Student: How does a binder cover a helical surface where leucines and tryptophans lie among charged and polar side chains?

Tutor: It has to shield the greasy groups from water without leaving the polar ones short of partners. What follows about structures and binding is estimated by computation, and none of it has been measured.

Student: The target is cilia- and flagella-associated protein 70, isoform X3, from Anabrus simplex, possibly just one domain: MILHMICILLGNCYLKYKQHKEAEKILYAISLVSPSTMTWCYLGIALYEQRKYLEAEMALSEALRLDSSCPIVWAYLALINLQHEREWEYEQCFQQAIDFNLSNCLRNRIIHIRDVRIILDSWHEEMP

The starting binder is a nanobody: QVQLQESGGGLVQAGGSLRLSCTTSGLNFDAYTMSWFRQAPGEEREFVGAINWFNGSTDYADSVKGRFTISRDNAKNTFYLQMNSLKTEDTAVYYCAAVLAYRKPTVGNMDYWGQGTQVTVSS

Folding the sequences together gives this model.
Amino acid sequence: MILHMICILLGNCYLKYKQHKEAEKILYAISLVSPSTMTWCYLGIALYEQRKYLEAEMALSEALRLDSSCPIVWAYLALINLQHEREWEYEQCFQQAIDFNLSNCLRNRIIHIRDVRIILDSWHEEMP
Amino acid sequence: QVQLQESGGGLVQAGGSLRLSCTTSGLNFDAYTMSWFRQAPGEEREFVGAINWFNGSTDYADSVKGRFTISRDNAKNTFYLQMNSLKTEDTAVYYCAAVLAYRKPTVGNMDYWGQGTQVTVSS
Repeated sequence: MILHMICILLGNCYLKYKQHKEAEKILYAISLVSPSTMTWCYLGIALYEQRKYLEAEMALSEALRLDSSCPIVWAYLALINLQHEREWEYEQCFQQAIDFNLSNCLRNRIIHIRDVRIILDSWHEEMP
Repeated sequence: QVQLQESGGGLVQAGGSLRLSCTTSGLNFDAYTMSWFRQAPGEEREFVGAINWFNGSTDYADSVKGRFTISRDNAKNTFYLQMNSLKTEDTAVYYCAAVLAYRKPTVGNMDYWGQGTQVTVSS
């Protein structure tokens, strides 16, 4: 129990300081023995930031099965679906995150990422 | 140990009505889109309709629009397919199925399937 708490806190610290590979290692070990919504969620974030989108989606899906009301889980599922150009799934996930009161910070980040992709897509279409 | 169990199938005359039920256990409804599919003899399994948990909206195949209605009763862990104005073409094994809420309800995406219940529409 105490080791589990320490490992979750260390995993979150690794995420905060952008050490995503280290976060993945410790969060994966914890998820094997004592999984929780936040363990799966943090693991999914670490994997997403490493561009391991398939694995990230699997971890976030496990978090979703445990607790469907976590806005951070929905937000990162939205980001993954945006990355894979799954527009319908993106809209569903983003709306759920908003409905569960996603923080303005993360909401604005997602909007910005979407806006940049729209701009880049229009440049590629206009560059023969 | 998610379990989906269909009931309410049977023989009905064309123009008649039938209500199918899908009772679930081990499933958090808040996390899933619930769907009905059907498979006629010698055909591929096809989408009939779905109910999206997070907005309550329903979607139906064109062949059943206006005749079939899907509803949920979360308190009873059950969802329903009300089939009206039945045609012989509606004869099939009907399956309930579940997919994680953000995914499209297609045959290839479904996480869980029921065993199926036979609906036979006689002329």

Numbering sequentially along each chain, how do they meet?

Tutor: Mostly through the binder's CDR3 loop. Its L100 rests on target S61 and L64. Binder Y102 hydrogen-bonds to target E57 and S61 and lies against E57, L64, W74, L77, N81, E89 and C93. CDR1 and CDR2 add further contacts.

Student: Do L100N and Y102W together weaken or strengthen the binder's predicted association with the target?

Tutor: They weaken it, and no reliable bound arrangement emerges. Asparagine puts a polar amide where leucine meets target L64, while tryptophan is bulkier than tyrosine and lacks its hydroxyl. Either could be responsible, so we keep the starting design.

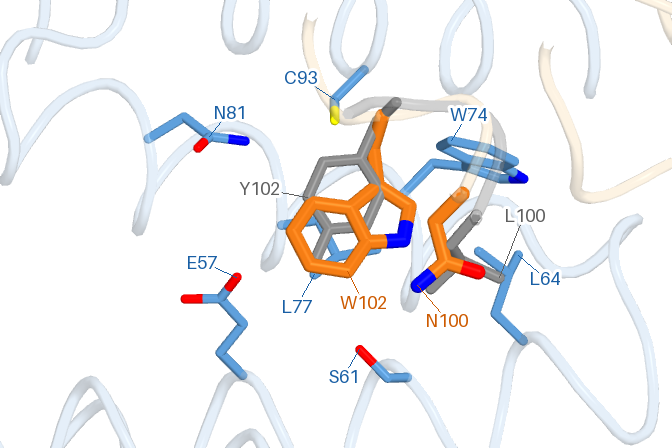
L100N and Y102W, with old side chains in gray, new ones in orange and target residues, including E57, L64 and W74, in blue. The close-ups each come from a single predicted structure, whose polar contacts are dashed; a bond that most other predictions lack is treated as absent in the text.

Student: With L100E alone, is the binder expected to bind less or more avidly?

Tutor: Less avidly, again without a trustworthy placement. Leucine covers target S61 and L64, and a carboxylate there would probably pay heavily for shedding its water. Leucine stays.

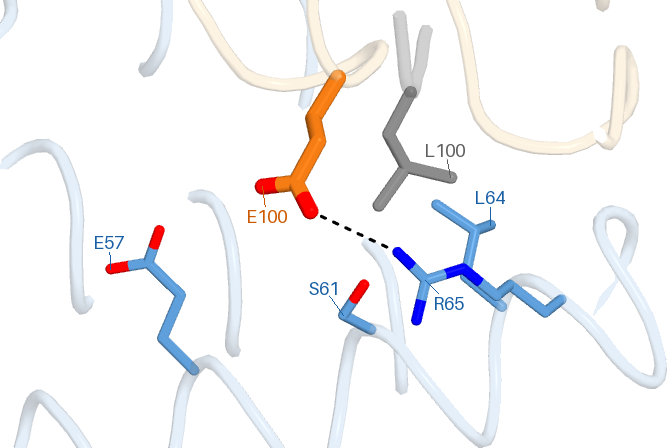
L100E beside target E57, S61, L64 and R65.

Student: How is predicted binding affected by F54I, in CDR2?

Tutor: Positively. Phenylalanine lies against target Q92 and Q96, whereas isoleucine keeps Q96 and trades Q92 for W74. A compact hydrocarbon may fit that tryptophan better, even though binder Y102 loses its packing against target E57. This becomes the best design so far.

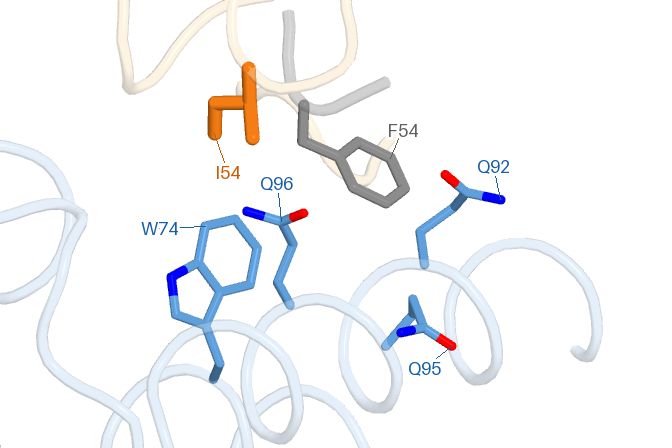
F54I among target W74, Q92, Q95 and Q96.

Student: Would adding I54K and A101N hurt how it sticks?

Tutor: Yes, that's predicted to hurt. Lysine gives up isoleucine's contact with target W74 and only grazes Q96 and F100. Asparagine, like alanine, hardly reaches W74, and binder Y102 comes away from target N81. Lost hydrophobic contact is a plausible cause, but the changes aren't separated. Neither is kept.

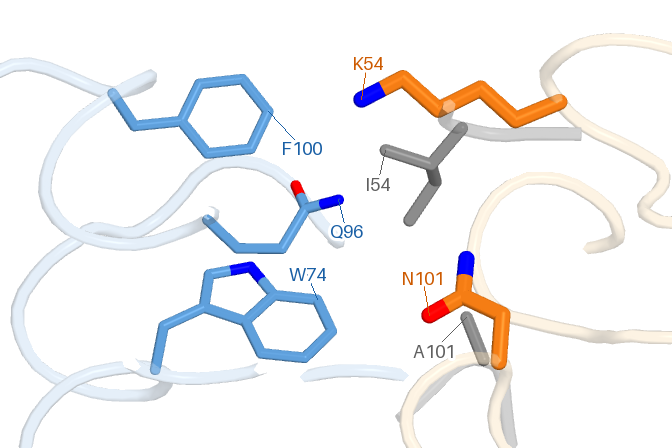
I54K and A101N near target W74, Q96 and F100.

Student: Do Y102N and R103G weaken or strengthen the modelled association?

Tutor: They weaken it greatly, leaving no dependable complex. Asparagine cannot span the patch that the tyrosine ring covers, including target L64, W74 and L77. Glycine removes arginine's salt bridge to target E57 and may loosen the loop. Both are dropped.

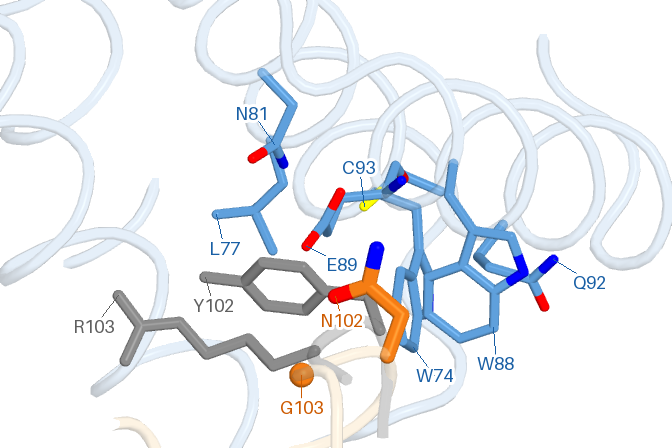
Y102N and R103G laid onto the earlier design's pose, near target W74, L77, W88 and E89.

Student: With Y32W and K104Q, should it bind less or more avidly than the best design so far?

Tutor: Much less avidly, by prediction, and its position becomes uncertain. Binder Y32 hydrogen-bonds to target R65, and tryptophan has no hydroxyl to offer. Binder K104 lies against target W88, where glutamine would be shorter and uncharged. Either loss could matter, and we keep neither change.

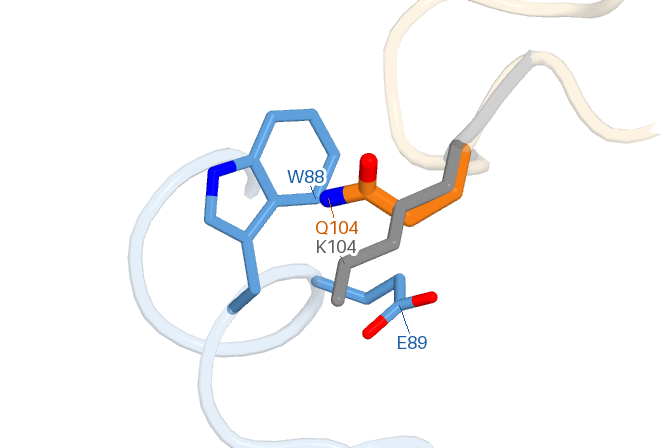
K104Q laid onto the earlier design's pose, beside target W88 and E89.

Student: How do A101R and R103K affect computed binding?

Tutor: Favorably. Alanine only skims target W74, but arginine lies against W74 and Q96 and hydrogen-bonds to Q96. Its long chain and polar tip seem suited to that mixed surface. At binder position 103, lysine gives up the salt bridge to target E57, but the closeness of like charges with target R86 also goes. Binder D111 gains a salt bridge to target R65. The credit belongs to the pair, and both changes carry forward.

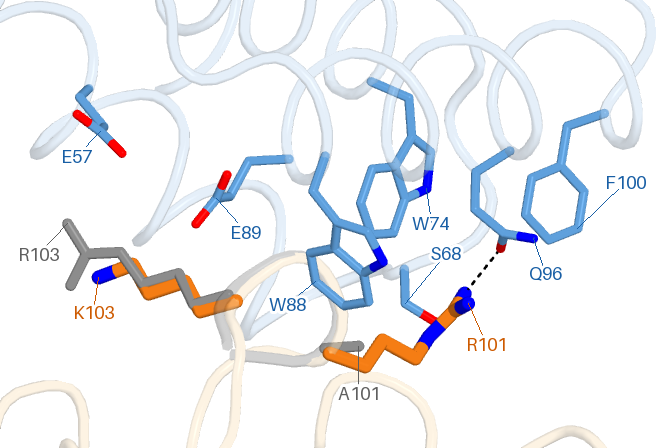
A101R and R103K with target E57, W74, W88, E89 and Q96.

Student: Would F29L with K104R hurt its hold on the target?

Tutor: No, the prediction is that they help, so this variant becomes the best design so far. The contacts don't explain why. Binder position 29 has no lasting contact with the target either way, and arginine rests on target W88 just as lysine does. Its flat, charged end might suit the ring better, or leucine might subtly reshape CDR1.

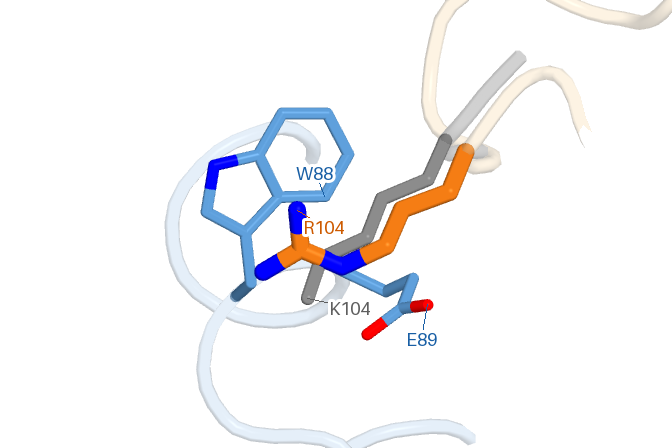
K104R beside target W88 and E89.

Student: Do D30N and R104V weaken or strengthen the predicted association?

Tutor: They weaken it. Binder position 30 only brushes target S68 before and after, and valine still touches target W88. Perhaps a positive charge beside that aromatic ring matters more than contact alone, though D30N could also contribute. Both are set aside.

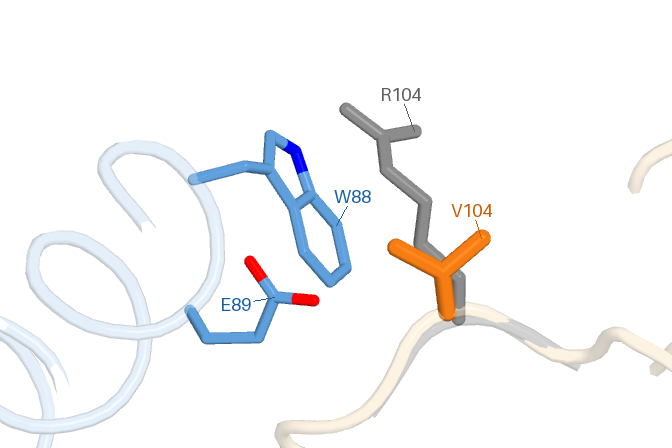
R104V beside target W88 and E89.

Student: Is the A31V variant expected to bind less or more avidly?

Tutor: Less avidly. Valine sits against target L64 and S68, which alanine scarcely reaches. However, binder Y32 loses its packing on target R65, and binder Y102 loses its packing on target E89. The added bulk seems to displace more useful contacts, so alanine stays.

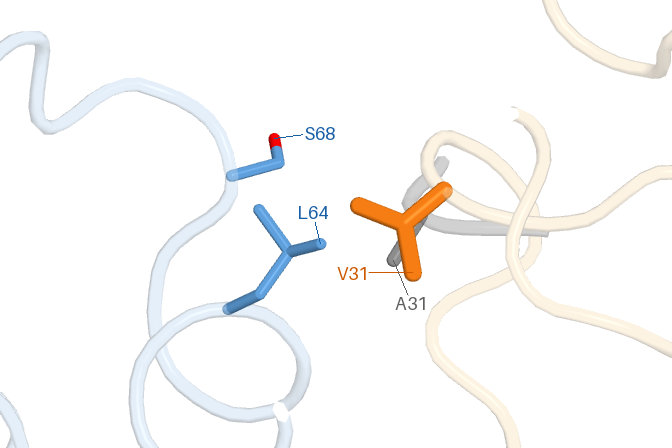
A31V next to target L64 and S68.

Student: What do R101Q and Y112E do to modelled binding?

Tutor: They affect it negatively. In the best design so far, binder R101 hydrogen-bonds to target Q96 and the backbone of S68, and lies against W74 and Q96. Glutamine keeps only W74, perhaps for lack of reach. Glutamate at binder position 112 loses tyrosine's faint contact with target R65 and forms no salt bridge, while binder Y32 stops packing on R65. The blame can't be divided, and neither change stays.

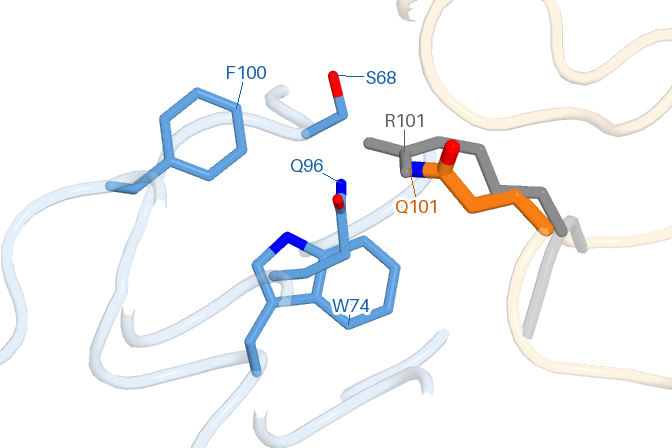
R101Q among target S68, W74, Q96 and F100.

Student: Would N28D and L100G hurt how the binder sticks?

Tutor: Yes, they're predicted to hurt badly, with no convincing bound arrangement. Binder N28 hydrogen-bonds to the backbone of target R65, and aspartate lacks its amide donor. Glycine removes the side chain that now covers target S61, L64 and R65. Both losses could count, and we discard the variant.

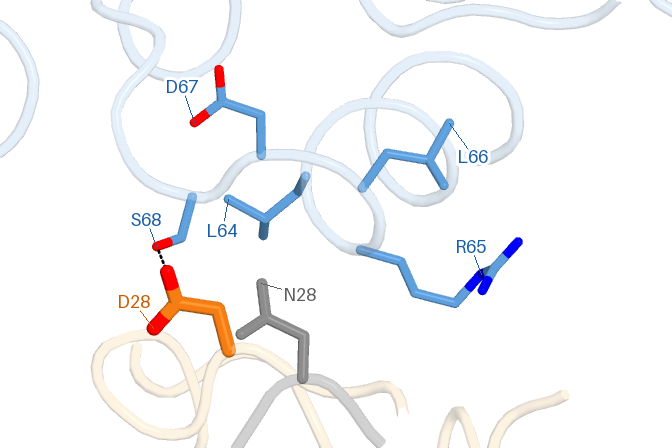
N28D near target L64, R65, L66, D67 and S68.

Student: Does L100I weaken or strengthen the computed association?

Tutor: It weakens it greatly. Isoleucine keeps target L64 but loses S61 and R65. Binder Y32 loses both its hydrogen bond and its packing with R65, and binder Y102 leaves L64. A new salt bridge from binder K103 to target E57 doesn't compensate. The two isomers are similarly greasy, so shape is the likely issue: isoleucine branches closer to the backbone. Leucine remains.

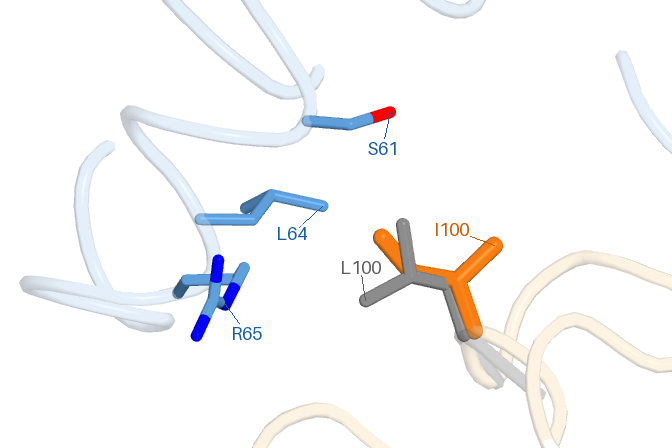
L100I against target S61, L64 and R65.

Student: With Y32K and L100P, is predicted binding less or more avid?

Tutor: Far less avid, and no credible placement appears. Lysine replaces a tyrosine that hydrogen-bonds to and packs against target R65, potentially bringing like charges together. Proline lacks leucine's reach and constrains the CDR3 backbone. Either could disrupt this region, so neither is retained.

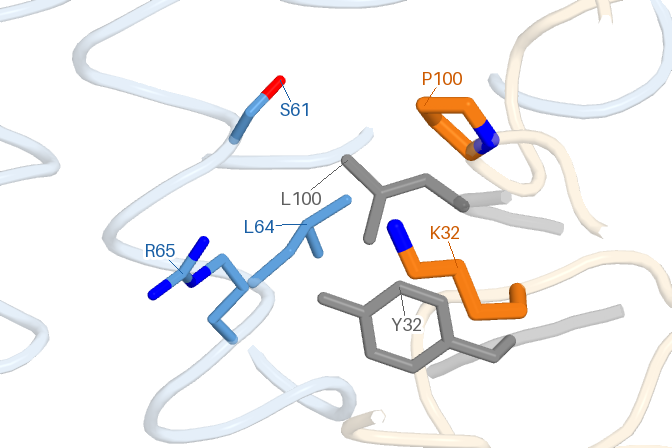
Y32K and L100P near target S61, L64 and R65.

Student: How is expected binding affected by L100E with D111S?

Tutor: Very negatively. Glutamate keeps only target L64 of leucine's partners, and serine loses the salt bridge to target R65. CDR1 rearranges its contacts: binder G26, L27 and the N28 backbone engage R65, while the earlier hydrogen bonds from N28 and Y32 disappear. L100E is also unfavorable alone in the starting design, so it probably contributes here. Both changes are left out.

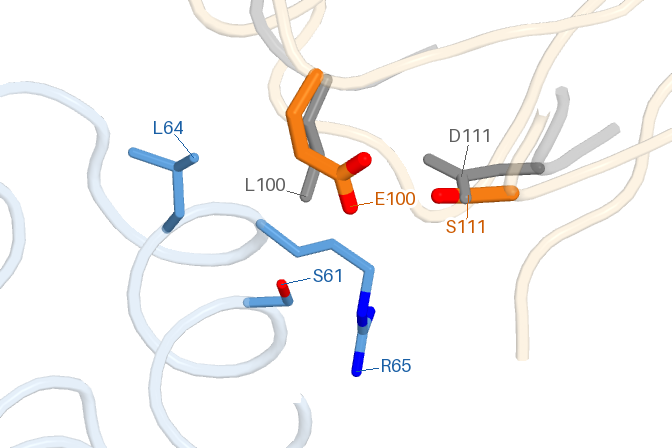
L100E and D111S near target S61, L64 and R65.

Student: Which design comes out best overall?

Tutor: The one carrying F29L, F54I, A101R, R103K and K104R. It is predicted to bind far better than the start, with moderate confidence in its interface. Its sequence is: QVQLQESGGGLVQAGGSLRLSCTTSGLNLDAYTMSWFRQAPGEEREFVGAINWINGSTDYADSVKGRFTISRDNAKNTFYLQMNSLKTEDTAVYYCAAVLRYKRPTVGNMDYWGQGTQVTVSS

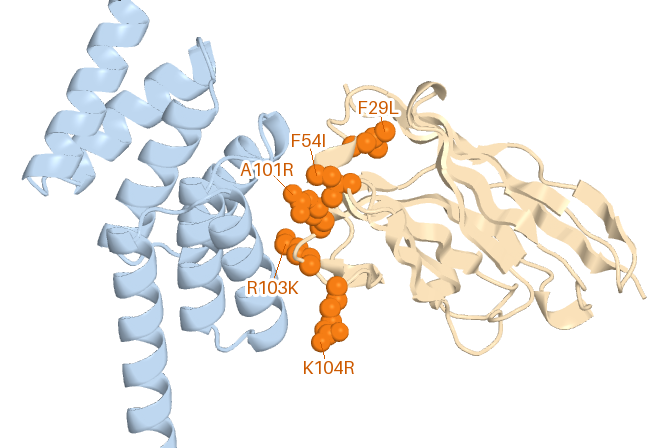
The whole final complex, with the target pale blue, the binder pale orange and side chains that differ from the start as orange spheres.

Student: So what does this target want from a binder?

Tutor: The predictions favor leucine at binder position 100, fitted against target S61, L64 and R65. Beside it they favor tyrosine at 102, covering the hydrophobic patch of L64, W74 and L77 while hydrogen-bonding to E57. Target R65 is met by polar partners: binder N28 at its backbone, Y32 through a hydrogen bond and D111 through a salt bridge.

They also favor long, positive side chains against the target's tryptophans, with binder R101 on W74 and R104 on W88, though both arrive alongside other changes. Isoleucine is preferred to phenylalanine at binder position 54, although it isn't among the final design's main contacts.

The predictions argue against charge or early branching at binder position 100 and against valine's extra bulk at 31. Replacing Y32 or Y102 also looks risky, though that evidence comes only from paired changes. Above all, they disfavor gaining one contact at the cost of those around target L64 and R65.